Student: The target is a bacteriocin immunity protein from Lactococcus taiwanensis, and the site is a mostly helical patch with an adjoining acidic loop.

Target sequence: MFDKKRRISKEAQELLTEVYDFILEDNLRDKERQIGLLAKNDLEKGRYTIAVLTQLRASLQREALNMPLSPQALAFYKRLAPRINKMAPLGTNRGNMMVGRSYLD

Starting nanobody: EVQLVESGGGVVQPGGSLRLSCAASGFPLGSFVMSWVRQAPGKGPEWVSSINRDGSFQLYADSVKGRFTISRDNSKNTLYLQMNSLRPEDTALYYCARDVKPVTQERGGVSSQGTLVTVSS

This is the structural model for those sequences.
């Protein structure tokens, strides 16, 4: 029986570390923290990093339409696009393939 | 100067409870995310729990969730770990630390020396 934790890619480890730092920030709104917790669980279950990144971005984008993100969530949100672009360069049809559902749906 | 000192370890039977304390001096505990980490004999460090700066949110490793409770009293500059329903596999050196990275489970910059918890019949 294999240890699933040893199969986490470097990219997944980096995102998971940033997600842990995010969900431990003070003064996050409840929904921002819930989004982070759901992403943490997805990464720990081995969901592909790009899928989690896309869903994180969609989730925070949707919350930003309801009210301004907290400063910590905005900073986290701004770091998502560079990671997505690195994993799915502009030469692909990434805009259509990377639209995700919010974690809070 | 900057120091974390833990206490409360000991020998306990399976199913028992212990409460660990970690007192900070030389810096305000409330400015930092704080963590408990443990290291079993012959194994690497394992992140146990973290708590945000004002204490309003806590995270736990799956192995301890529902049994352990992290808390802090920033006015006393002290971090706590209440450990209930202890099991033999919880036997380890427990230490508190700031700046811990749960994913890599690497020891942070400032940490305590550790207090031994032994769970055995």
């Amino acid at each position: 029986m294999f240890d699933k934790k040893r199969r986490i890619s470097k990219e997944a480890q980096e995102l998971l570390t940033e997600v842990y730092d995010f969900i431990l920030e003070d003064n996050l709104r409840d929904k921002e923290r819930q989004i982070g917790l759901l992403a943490k669980n997805d990464l720990e279950k081995g969901r592909y990093t790009i899928a989690v990144l896309t869903q994180l971005r969609a989730s925070l984008q949707r919350e930003a339409l309801n009210m301004p993100l907290s400063p910590q969530a905005l900073a986290f949100y701004k770091r998502l696009a560079p990671r997505i672009n690195k994993m799915a360069p502009l030469g692909t049809n990434r805009g259509n393939m990377m639209v995700g559902r919010s974690y809070l749906d | 100067e900057v120091q974390l000192v833990e206490s409360g370890g000991g020998v306990v039977q399976p199913g028992g409870s212990l409460r660990l304390s970690c007192a900070a001096s030389g810096f305000p505990l409330g400015s930092f995310v704080m963590s408990w980490v443990r290291q079993a004999p012959g194994k690497g460090p394992e992140w146990v729990s973290s708590i945000n700066r004002d204490g309003s949110f806590q995270l736990y490793a799956d192995s301890v969730k529902g049994r352990f409770t992290i808390s802090r009293d920033n006015s006393k500059n002290t971090l706590y770990l209440q450990m209930n329903s202890l099991r033999p596999e919880d036997t380890a050196l427990y230490y508190c630390a700031r700046d811990v990275k749960p994913v890599t489970q690497e020891r942070g910059g400032v940490s305590s020396q550790g207090t031994l918890v032994t769970v055995s019949s």

Tutor: Every structure and outcome we discuss is computed rather than measured. Numbering runs sequentially along each chain, without an antibody scheme. Each candidate is built from the current lead, initially the starting nanobody.

Student: Binder Arg53 forms salt bridges with target Glu25 and Asp26, while binder Val103 touches target Gln13, Leu16, Thr17 and Tyr20. I'm curious whether R53K with V103R leaves the target bound more firmly.

Tutor: No, less firmly, by prediction. No reliable pose emerges, so contacts cannot explain the loss.

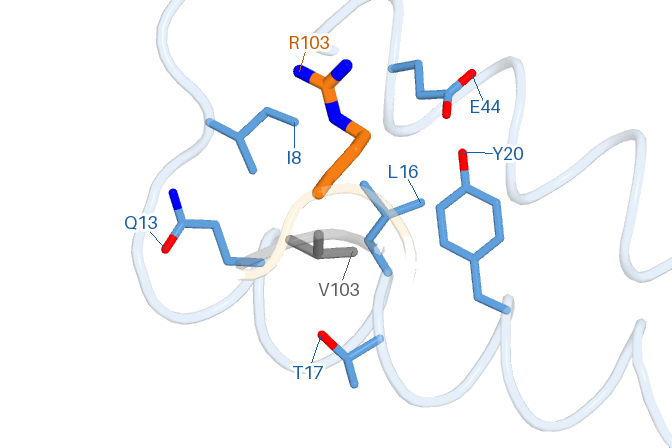
V103R near target Gln13, Leu16, Tyr20 and Glu44, with the old side chain gray, the new one orange and target residues blue. These views use one predicted model apiece and draw its polar contacts as dashes; a bond that most other predictions lack is treated as absent in the text.

Student: Binder Phe57 rests against target Arg33 and Leu37, and binder Pro102 against target Tyr20. Would F57D with P102L hurt binding?

Tutor: Yes, it's predicted to hurt badly. The pose is uncertain, but losing aromatic packing or proline's rigidity could be responsible.

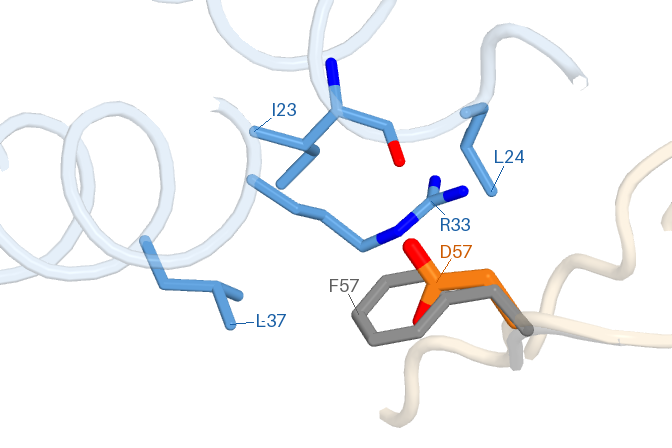
F57D overlaid on the earlier pose, near target Arg33 and Leu37.

Student: R53Y with P102N replaces the binder's partners for the target's acidic loop and Tyr20. Claim: this candidate binds better. Agree or disagree?

Tutor: Disagree; predicted binding is far worse, with no dependable pose. Tyrosine cannot form salt bridges, and asparagine may loosen the binder's loop.

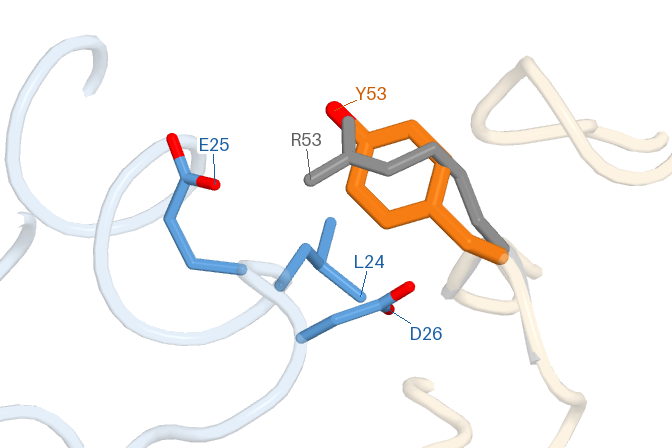
R53Y overlaid on the earlier pose, near target Glu25 and Asp26.

Student: Binder Ser50 touches target Leu24. Is S50L, with F57I at the contact with target Arg33 and Leu37, expected to enhance or reduce affinity?

Tutor: Expected to reduce it. Without a trustworthy pose, crowding by leucine and loss of the flat ring are only possibilities.

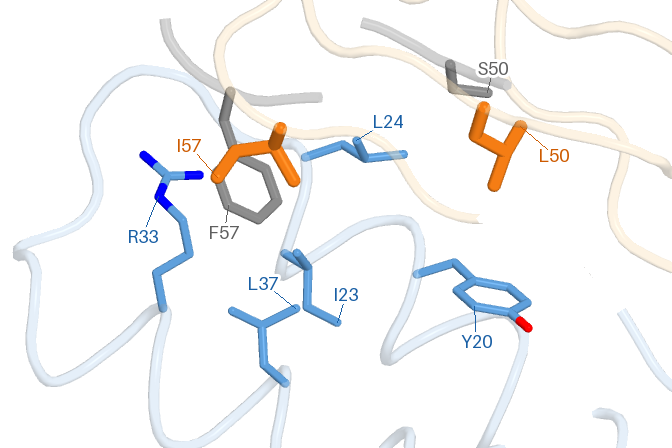
S50L and F57I near target Leu24, Arg33 and Leu37.

Student: Binder Ile51 grazes target Leu24, and binder Leu59 lies against target Tyr20, Ile23 and Leu24. Would I51S with L59E be a step backward?

Tutor: Yes, modelled binding worsens greatly, and the pose is unresolved. A charge probably suits that hydrophobic patch poorly, though losing isoleucine may also disturb the nanobody's fold.

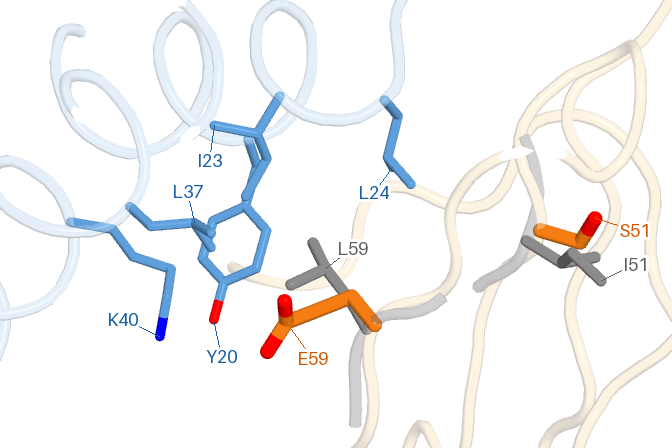
I51S and L59E near target Tyr20, Ile23 and Leu24.

Student: Does L59F alone, at that same patch, strengthen the binder's hold?

Tutor: No, predicted binding gets much weaker. There is no reliable pose, but the bulkier ring may fit poorly despite being hydrophobic.

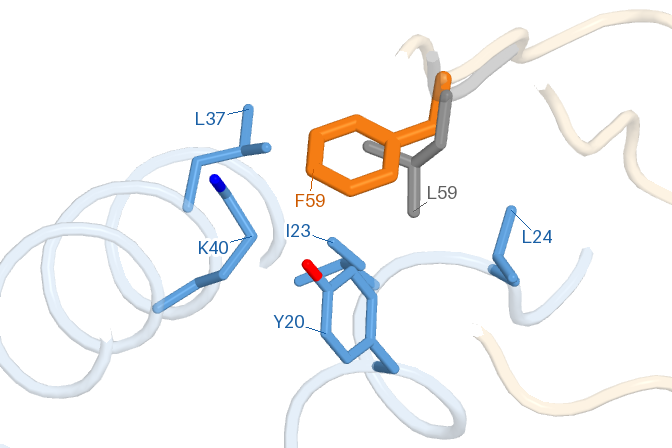
L59F near target Tyr20, Ile23 and Leu24.

Student: Binder Asp54 touches target Asp26, a like charge. I'd appreciate your insight on whether D54S, with L59H at the hydrophobic patch, holds the target more firmly.

Tutor: Yes, more firmly in the prediction, so this becomes the current lead. Binder Ser54 hydrogen-bonds to target Asp26, including through backbone. Binder His59 keeps target Tyr20 and Ile23, loses Leu24 and hydrogen-bonds to Lys40, while binder Phe57 gains target Ile23 and Leu24. Relieving repulsion plausibly helps, but this candidate cannot separate the replacements.

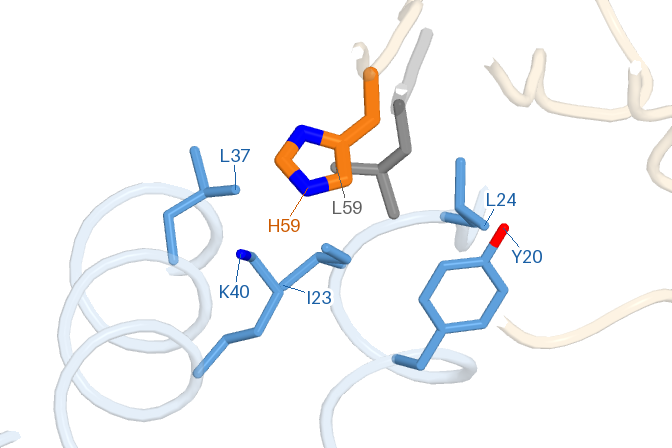
L59H near target Tyr20, Ile23 and Lys40.

Student: Binder Ser50 now hydrogen-bonds to target Tyr20 and touches Leu24; binder Val103 meets target Gln13 and Leu16. Would S50R with V103A hurt?

Tutor: Yes, it's predicted to hurt severely, leaving no convincing pose. Arginine may crowd the interface, and alanine offers the target helix less surface.

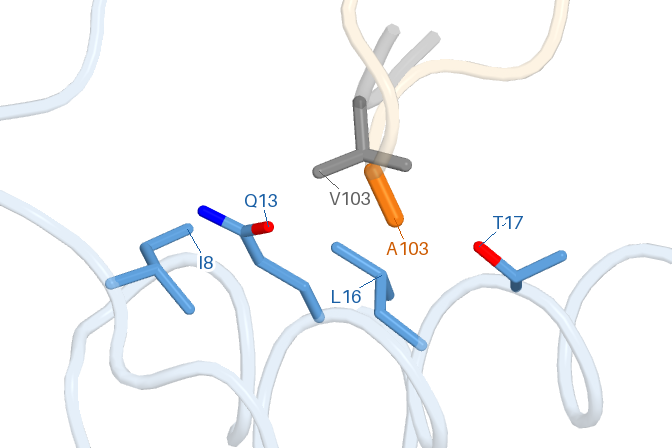
V103A near target Gln13, Leu16 and Thr17.

Student: Binder Phe57 covers target Ile23, Leu24, Arg33 and Leu37. Claim: F57W beats the current lead. Agree or disagree?

Tutor: Disagree; it's predicted to bind worse. Tryptophan reaches the same residues, so the contacts don't explain the drop.

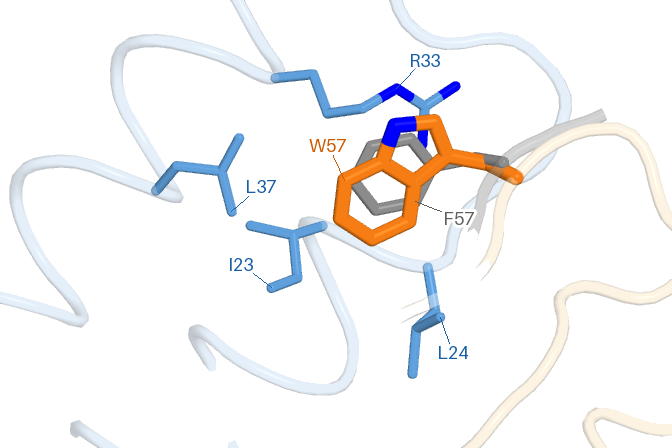
F57W near target Ile23, Leu24, Arg33 and Leu37.

Student: Against that same surface, is F57N expected to be affinity-enhancing or affinity-reducing?

Tutor: Expected to be strongly reducing. Its placement is uncertain, but a small polar amide probably cannot reproduce phenylalanine's packing.

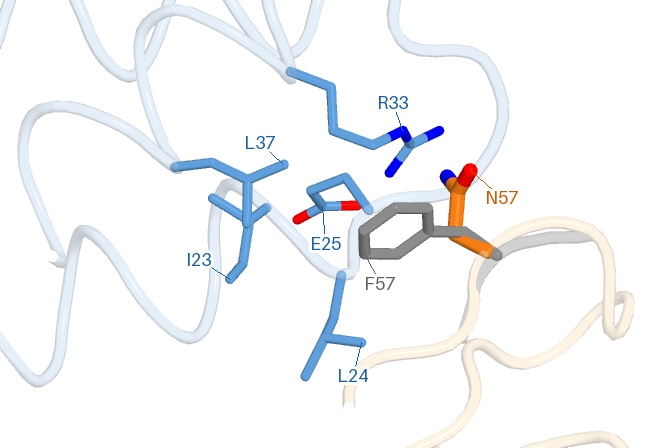
F57N overlaid on the earlier pose, near target Ile23, Leu24, Arg33 and Leu37.

Student: Binder His59 contacts target Tyr20, Ile23 and Lys40. Would H59L be a step backward?

Tutor: No, a predicted step forward, and it becomes the current lead. Leucine gives up the hydrogen bond to target Lys40 but regains Leu24. Binder Val103 recovers target Tyr20, while binder Phe57 loses target Ile23 and Leu24. Nonpolar fit seems to outweigh that hydrogen bond. Only D54S now differs from the start, which isolates its computed benefit.

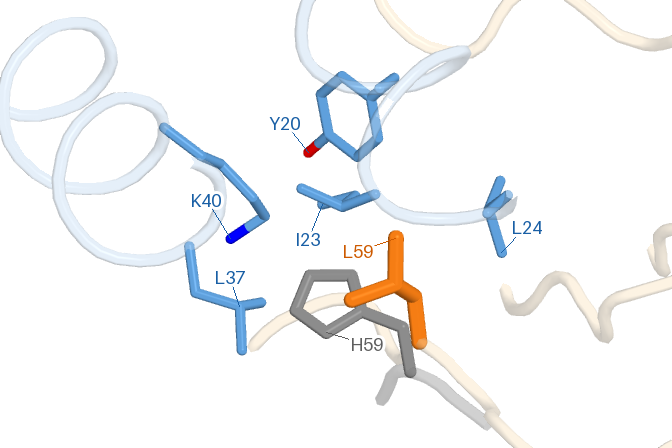
H59L near target Tyr20, Ile23, Leu24 and Lys40.

Student: Binder Arg53 still pairs with target Glu25 and Asp26. Does R53Y alone strengthen the hold?

Tutor: No, computed binding gets far weaker. Tyrosine touches target Asp26 and preserves a backbone hydrogen bond to it, but the salt bridges vanish, suggesting that they matter greatly.

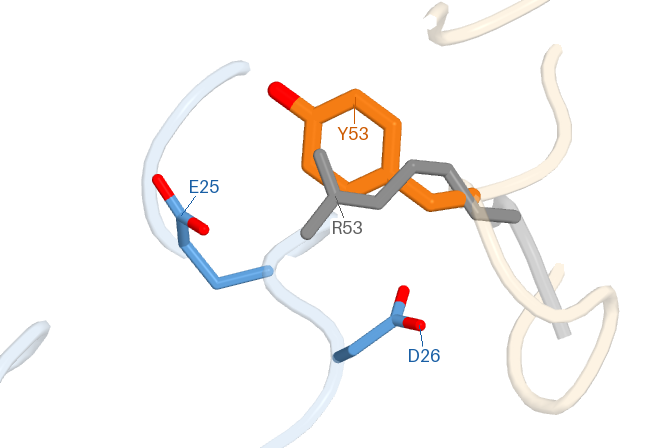
R53Y near target Glu25 and Asp26.

Student: Binder Ser54 hydrogen-bonds to target Asp26. I'm curious whether S54Y leaves the target bound more firmly.

Tutor: No, much less firmly, as modelled. Tyrosine leans on target Asp26 and keeps the backbone hydrogen bond but loses the other. Serine's short reach probably places its hydroxyl where the carboxylate can accept a bond.

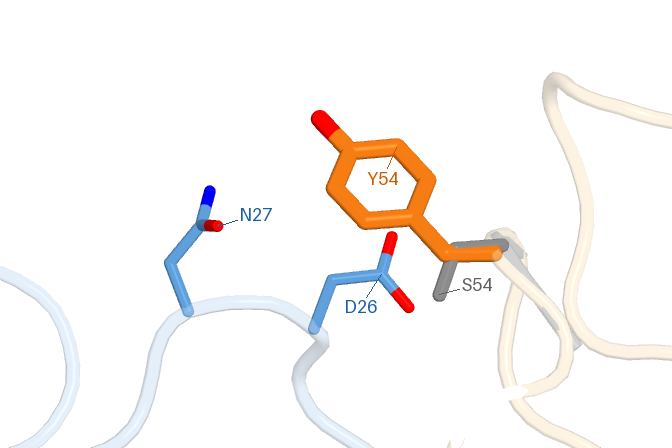
S54Y near target Asp26 and Asn27.

Student: Binder Ile51 only brushes target Leu24. Would I51M hurt how the binder sticks?

Tutor: No, the prediction shows no real effect, and the current lead stays. Methionine makes no lasting target contact, which may explain this, although contacts shift elsewhere.

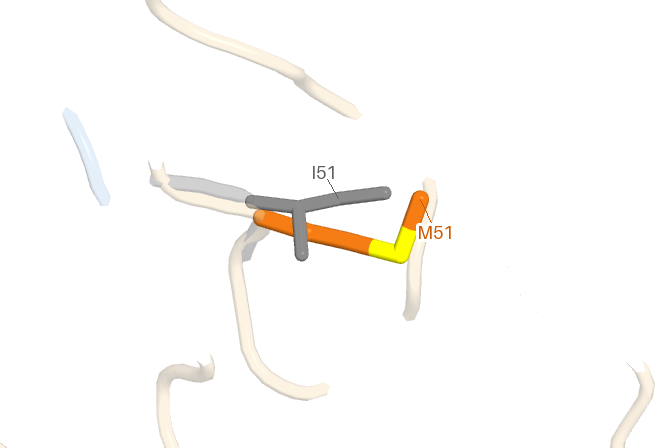
I51M, with no target residue close enough to draw.

Student: Binder Arg53 bridges to the target's acidic loop, and binder Val103 touches target Gln13, Leu16 and Tyr20. Claim: R53K with V103R improves on this lead. Agree or disagree?

Tutor: Disagree; predicted binding is worse. Binder Lys53 keeps the backbone hydrogen bond but neither salt bridge. Binder Arg103 retains target Leu16 and Tyr20, loses Gln13 and forms a salt bridge with Glu44. Lysine may be a poor substitute for arginine's forked tip, but either replacement could be responsible.

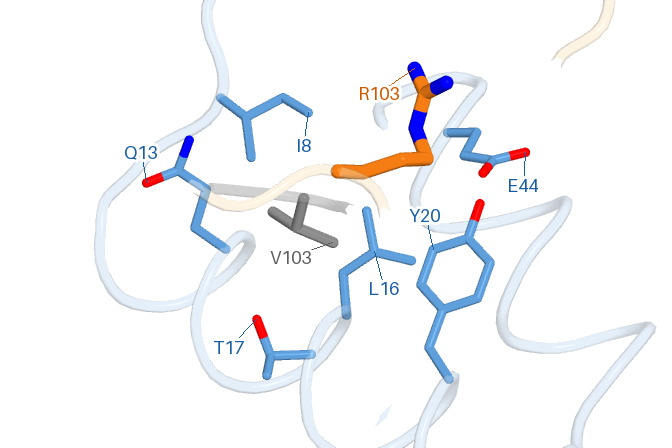
V103R near target Gln13, Leu16, Tyr20 and Glu44.

Student: Binder Lys101, initially paired with target Asp21, now touches target Thr17; binder Gln105 has no steady partner. Is K101D with Q105G expected to enhance or reduce affinity?

Tutor: Expected to enhance it, and both replacements are kept. Binder Asp101 touches and hydrogen-bonds to target Thr17, which binder Val103 also reaches. Binder Gly105 makes no lasting contact, but binder Arg107 gains a salt bridge with target Asp21. The loop may settle differently, though neither replacement can take sole credit.

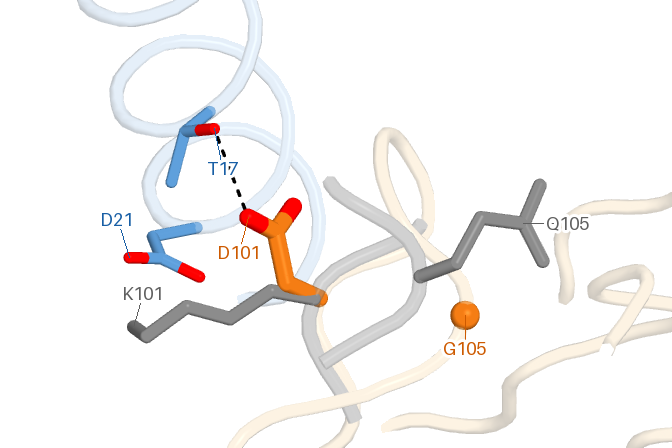
K101D and Q105G near target Thr17 and Asp21.

Student: Which design ranks best overall?

Tutor: The one carrying D54S, K101D and Q105G. It is predicted to bind far better than the start, with a confidently modelled interface.

Its sequence: EVQLVESGGGVVQPGGSLRLSCAASGFPLGSFVMSWVRQAPGKGPEWVSSINRSGSFQLYADSVKGRFTISRDNSKNTLYLQMNSLRPEDTALYYCARDVDPVTGERGGVSSQGTLVTVSS

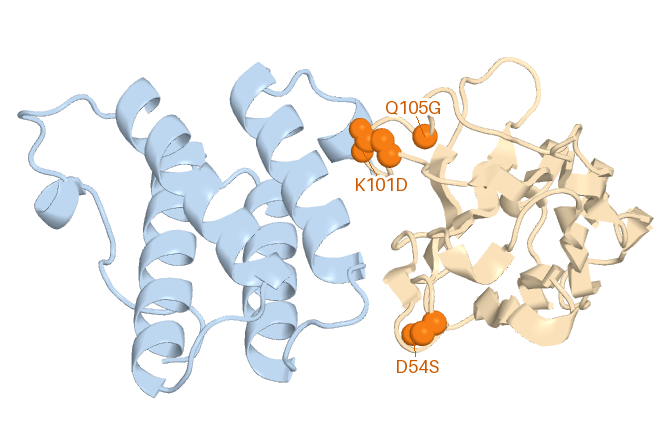
The final complex, with the target pale blue, the binder pale orange and side chains differing from the start as orange spheres.

Student: What does this target want from a binder?

Tutor: The predictions favor well-fitted, mostly nonpolar side chains over the helices. Binder Trp47, Leu59 and Pro102 meet target Tyr20; binder Val33, Ser50, Asn52 and Leu59 surround target Leu24. Binder Phe57 covers target Arg33 and Leu37, and binder Val103 lies along the target helix from Gln13 to Tyr20.

At the target's acidic loop, they favor binder Arg53 for a salt bridge and small, neutral Ser54 for hydrogen bonds. Binder Asp101 and Gly105 are favored as a pair, with binder Arg107 reaching target Asp21.

On the binder, they argue against acid at 54, tyrosine at 53 or 54, rings at 59, and a larger or polar side chain at 57. Replacements at 50, 102 and 103 lose only in combinations, so caution there is less certain.